Designing a minibinder for an AAA family ATPase

The target, an AAA family ATPase from unclassified Caldilineaceae, possibly one domain of it: MQHPLIKVVGVSAAGKSTLVATLEQLGMRARCTGQEHSYVKDMWRRLHPPDILIYLHADLGTQLSRRPWGRYTEAGHREELARLAHALAHADLVIETSPMTKQEVVQTVRRFLDDRHTSNIRCASQG

The starting binder, 63 residues long: QPLRVVTKAMLKSLVRRPKNLREFRRWLRKNRRRFSPTQRLLLLIAMRVRFEERRAARRRRRQ

Co-folded model of the target and the binder:
């Protein structure tokens, strides 16, 4: 069995880097991808398609609270969502992080991975 | 609530029943208590993509 490749996508300030760092500390193969900045709707699956795609969401208010200097706007938030729409539709797990702590997000991901491992083994997803 | 989380299996199941996005919006409205407002937005975005992909796949099979 290969170590599955996990990719994390999501809007700015949703906690992608923190989750990836934590998963890597636990010995998993995890990567961020900049899908929210991409002109290519399915960039997330190009080059190295992941076995598992995780989408992290934060609402606009949470983006502003977490990164006040980011000056996020409703229009910018909608642009990120448009760029993420394909990844969102194909994500194995979608998490609304706005009401959650970092620890809660990690626990949610670990539970999902444990349940998935019990169910079966996955190859990289092709949408 | 545990419905902060949506899985791929749930999304695939949701695509099978409604014919189109309009029917899905109606179903979502009837079931709005199961999802946060944010989750409803994310589901609509995802389902729009899924319905478009289903339509495109049907066109390819007819050719």
């Amino acid at each position: 069995m290969q170590h599955p490749l996990i990719k994390v996508v999501g809007v700015s300030a949703a906690g992608k880097s923190t989750l990836v760092a934590t998963l890597e500390q636990l010995g998993m193969r995890a990567r961020c991808t900049g899908q929210e900045h991409s002109y290519v709707k399915d960039m997330w699956r190009r080059l190295h398609p992941p076995d598992i795609l995780i989408y992290l969401h934060a609402d606009l208010g949470t983006q502003l609270s977490r990164r006040p200097w980011g000056r996020y706007t409703e229009a910018g938030h909608r642009e990120e969502l448009a760029r993420l729409a394909h990844a969102l539709a194909h994500a194995d797990l979608v998490i609304e992080t706005s009401p959650m702590t970092k620890q809660e997000v990690v626990q949610t991901v670990r539970r999902f991975l444990d349940d998935r491992h019990t169910s079966n083994i996955r190859c990289a997803s092709q949408g | 609530q545990p419905l902060r989380v949506v899985t791929k299996a749930m999304l695939k199941s949701l695509v099978r029943r409604p014919k189109n996005l309009r029917e899905f919006r109606r179903w979502l409205r009837k079931n709005r208590r199961r999802f946060s407002p944010t989750q409803r937005l994310l589901l609509l975005i995802a389902m729009r993509v899924r319905f478009e992909e289903r339509r495109a796949a049907r066109r390819r099979r007819r050719q």

All structures and binding changes here are computed predictions, not laboratory measurements.

Is the Q1G mutant predicted to bind more tightly than the starting design? No, binding is essentially unchanged. Neither glutamine nor glycine at the binder's tip keeps a contact with the target, so Gln1 stays.

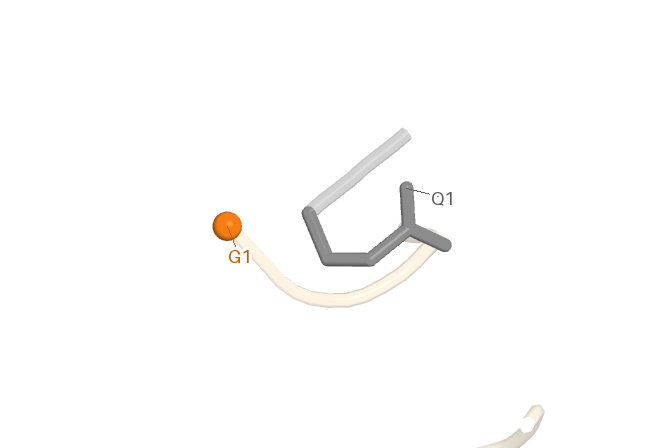
Q1G, with the old side chain gray and the new orange; target residues, otherwise blue, are too distant to draw. These views use one predicted model apiece and draw its polar contacts as dashes; only those that persist from model to model count as bonds in the text.

Is P18F a neutral swap for predicted binding? No, it is beneficial, and this mutant becomes the best design so far. The binder's loop position 18 has no lasting target contact before or after, so the contacts do not explain the gain.

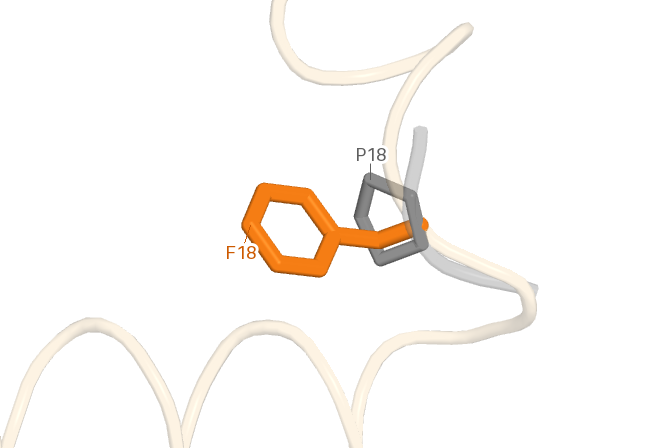
P18F, with no target residue near enough to draw.

Up, down or flat: where does L3I+V5K take predicted binding? Flat, so neither swap is kept. In the binder's opening loop, position 3 stays unengaged. Val5 rests against the target's Leu93, whereas lysine sits near the like charge of its Arg111, at no evident net cost.

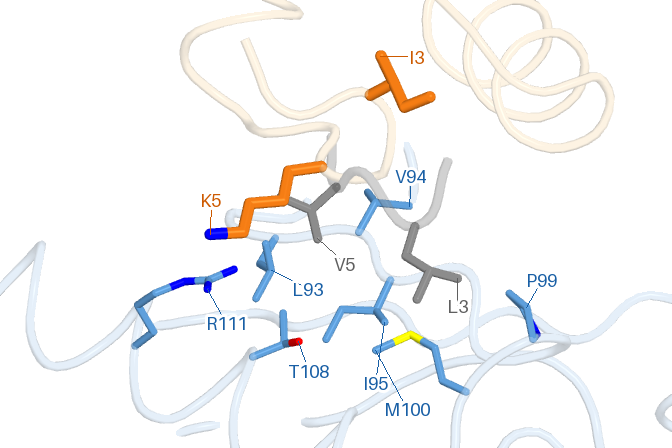
L3I+V5K, with target residues including Leu93, Val94 and Arg111.

Is I45F+V49F predicted to bind more strongly or more weakly than the best design so far? Far more weakly, and it is dropped. In the binder's third helix, Ile45 and Val49 together cover the target's Leu81, Ala85, His86, Leu88 and Ala89. The phenylalanines leave Leu88 and Ala89 and reach the target's Lys41, Arg78 and Ala82. The binder shifts, and its Val6 loses a backbone hydrogen bond to the target's Val94. Excess bulk is a likely cause, though neither ring can be blamed alone.

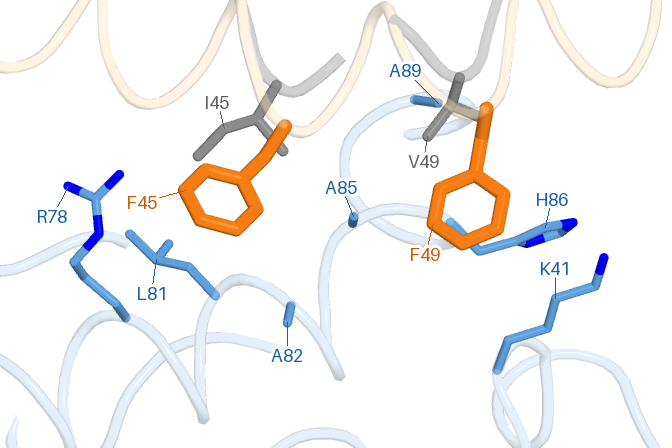
I45F+V49F, with target residues including Leu81, Ala85 and His86.

Does L3F show enhanced predicted affinity over the best design so far? No, comparable. Even a large ring finds no stable target contact from this loop position, and the binder keeps Leu3.

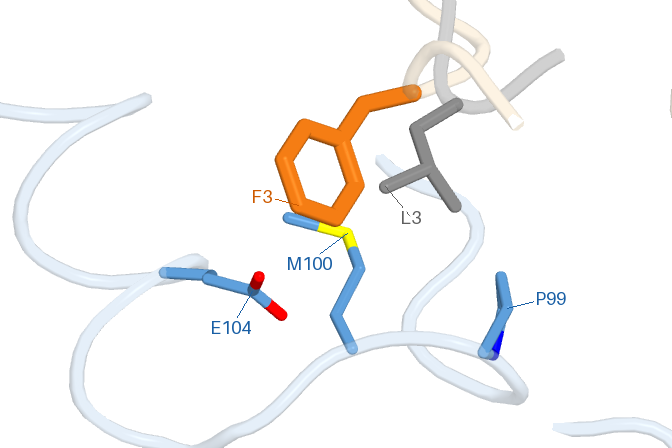
L3F, with the target's Pro99, Met100 and Glu104.

Is A46W expected to bind more tightly than the best design so far? No, more weakly, so the binder's third helix keeps Ala46. Like alanine, tryptophan touches the target's Leu88 and Ala89, and it adds hydrogen bonds to their backbone. But the binder's Val6 and Arg50 stop packing against the target's Val94 and Ala89, respectively, suggesting that the large ring disturbs the surrounding fit.

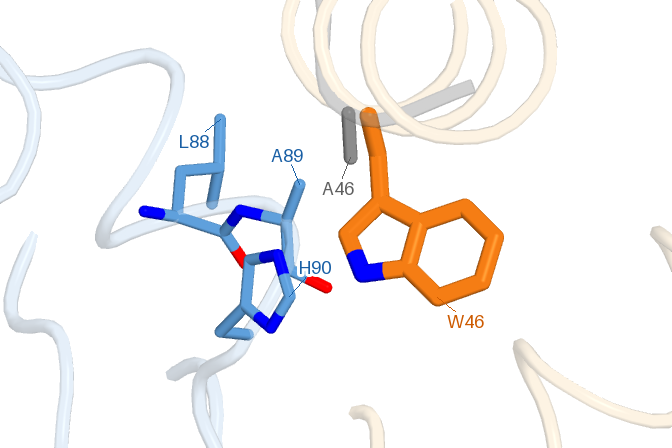
A46W, with the target's Leu88, Ala89 and His90.

Is L42E neutral as far as modelled binding goes? No, it is detrimental and is discarded. Leu42, in the binder's third helix, nestles against the target's Tyr55, His57 and Leu88. Glutamate loses Tyr55 and lies near the target's Glu96. Lost hydrophobic packing and repulsion between negative charges probably both contribute.

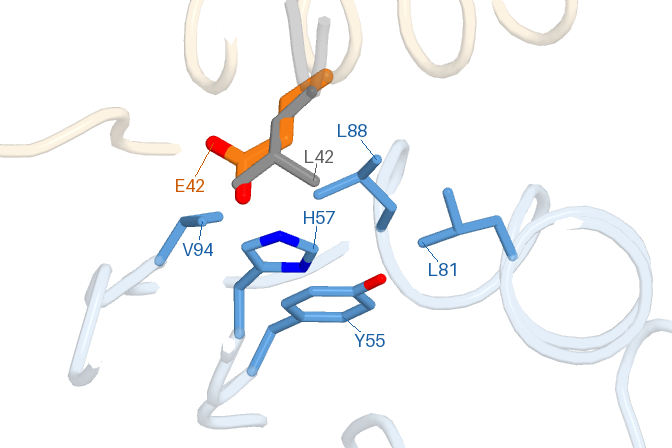
L42E, with target residues including Tyr55, His57 and Leu88.

Does V6L+K8Q send predicted binding up or down, or leave it flat? It stays flat, and neither swap carries forward. At the binder's loop position 6, leucine preserves the packing and backbone hydrogen bond with the target's Val94. In the first helix, glutamine gives up Lys8's salt bridge and backbone bond to the target's Asp92, but hydrogen bonds to the backbone of its His90 and Ala91 may compensate.

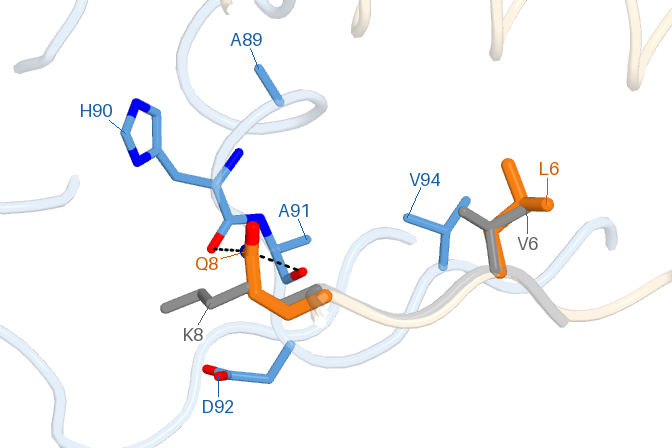
V6L+K8Q, with target residues including His90, Asp92 and Val94.

Is L11Y+L14F a stronger or weaker predicted binder than the best design so far? Stronger, and both swaps join P18F. In the binder's first helix, Tyr11 retains leucine's contact with the target's Ala89 and adds a hydrogen bond to the backbone of its Leu88, which leucine's side chain cannot make. Position 14 holds no contact either way, and the binder's Val6 and Arg50 lose some packing. The new bond is a plausible cause, but neither swap is tested alone.

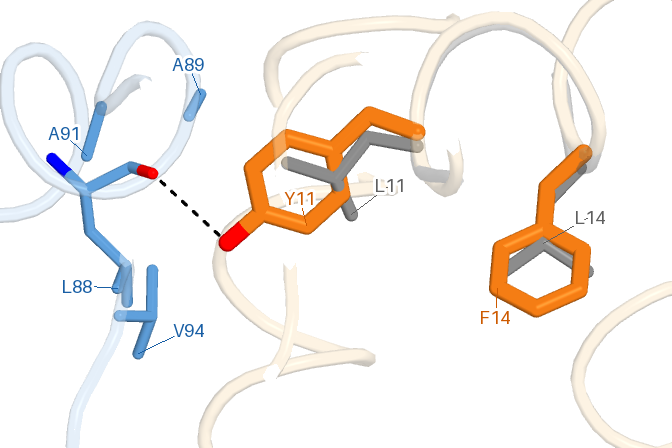
L11Y+L14F, with the target's Leu88, Ala89, Ala91 and Val94.

Does R17E enhance computed affinity over this new best design? No, it is comparable, so Arg17 stays. Neither residue engages the target from this spot in the binder's first helix, which may be why reversing the charge matters little.

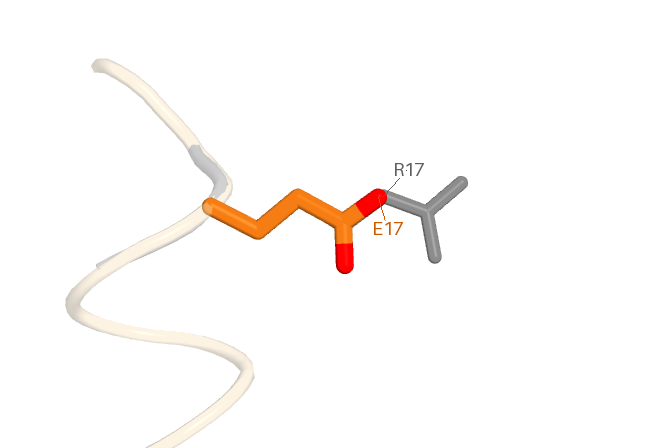
R17E, with no target residue in drawing range.

Is T38I+R50L predicted to bind more tightly than the best design so far? No, about equally, and it is set aside. In the binder's third helix, isoleucine keeps Thr38's contacts with the target's His57 and Glu96. Leucine trades Arg50's hydrogen bond to the backbone of the target's Ala89 for packing against that residue.

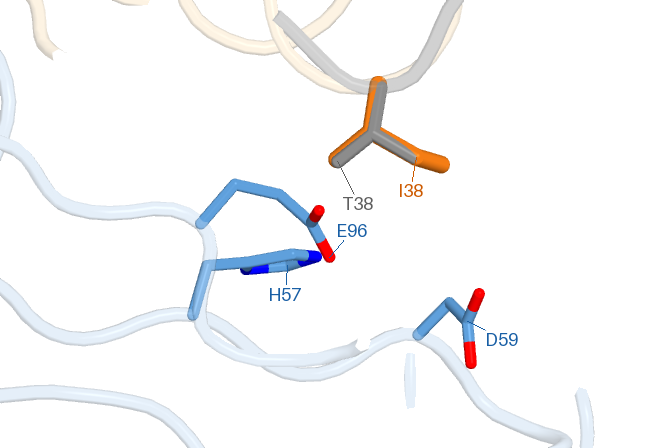
T38I, with the target's His57, Asp59 and Glu96.

Is Y11W+T38N a neutral change in predicted binding? No, it is detrimental, and neither swap is kept. The binder's Trp11 still bonds to the backbone of the target's Leu88 but leans on its Val94 instead of Ala89. Asn38 exchanges the target's His57 for a hydrogen bond to its Asp59, while the binder's Lys8 loses hold of the target's His90. Either swap could be responsible.

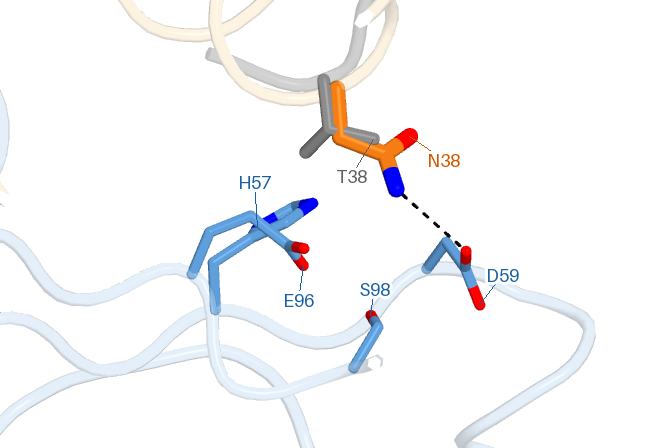
T38N, with the target's His57, Asp59, Glu96 and Ser98.

Up, down or flat: how does modelled binding respond to K8N+L41Y? Flat, so the design stands. The binder's Asn8 keeps the backbone bond to the target's Asp92 but loses lysine's salt bridge and packing. In the third helix, Tyr41 settles against the target's Leu81, which leucine only grazes. Gains and losses may cancel.

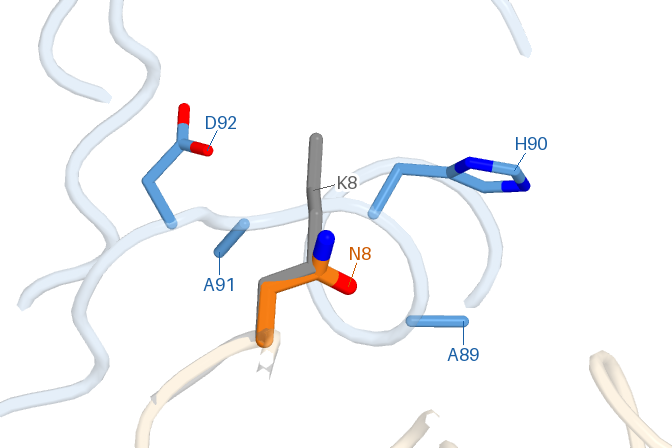
K8N, with the target's Ala89, His90, Ala91 and Asp92.

Is R25K+R60L expected to be a stronger or weaker binder than the best design so far? Neither, about on par, and it is not adopted. These positions, in the binder's second and third helices, have no persistent target contact before or after.

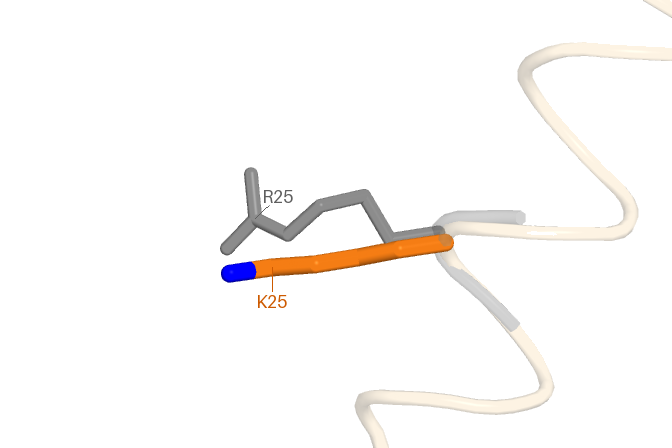
R25K, with no target residue close enough to show.

Does I45L+A46I show enhanced predicted affinity over the best design so far? No, comparable, so both swaps are left behind. The binder's Leu45 keeps the target's Leu88 but loses Leu81 and Ala85, while Ile46 preserves alanine's contacts. The binder's Tyr11 moves its hydrogen bonding to the backbone of the target's Ala89 and Ala91. This patch appears to accept modest aliphatic changes.

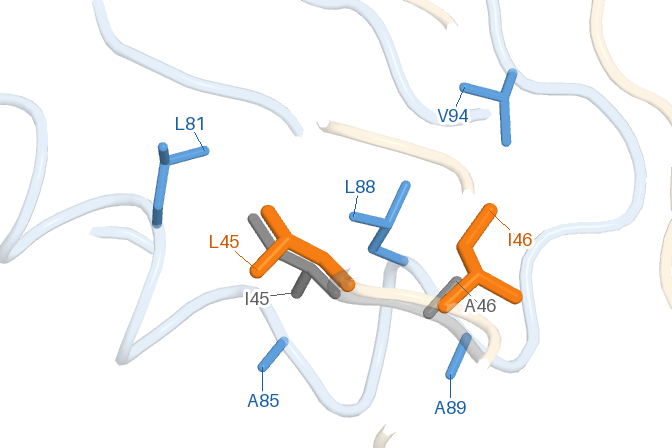
I45L+A46I, with target residues including Leu81, Ala85, Leu88 and Ala89.

Is T38I alone predicted to bind more tightly than the best design so far? No, binding is essentially unchanged, and the binder keeps Thr38. Isoleucine still touches the target's His57 and Glu96 and adds Asp59, suggesting that threonine's hydroxyl is dispensable.

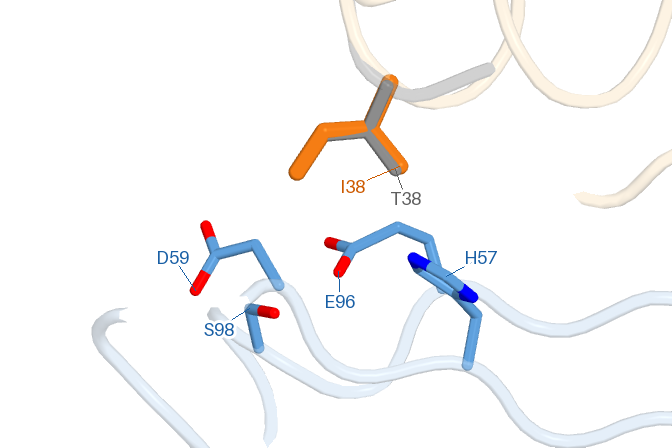
T38I, with the target's His57, Asp59, Glu96 and Ser98.

The best design overall, predicted to bind better than the start, carries L11Y+L14F+P18F: QPLRVVTKAMYKSFVRRFKNLREFRRWLRKNRRRFSPTQRLLLLIAMRVRFEERRAARRRRRQ

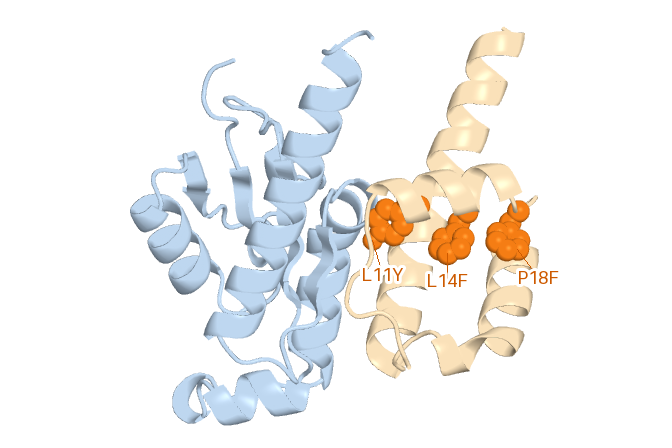
The final complex, with the target pale blue, the binder pale orange and the L11Y+L14F+P18F side chains as orange spheres.

For this target, the predictions favor aliphatic side chains at binder positions 42, 45, 46 and 49, covering the target's Tyr55, His57 and the helical surface from Leu81 to Ala89. Around that core, the binder's Val6 and Lys8 form backbone hydrogen bonds with the target's Val94 and Asp92, and its Arg50 and Glu53 bond to the target's Ala89 and His90. Positions 6, 8 and 50 tolerate some variation, and position 38 accepts threonine or isoleucine. The predictions also favor the binder's Tyr11 paired with Phe14, along with Phe18, although only the tyrosine holds a target contact.

They disfavor a negative charge at binder position 42, tryptophan at 46, the Y11W+T38N pair and, most strongly, phenylalanines at both 45 and 49. An added hydrogen bond does not by itself ensure better predicted binding.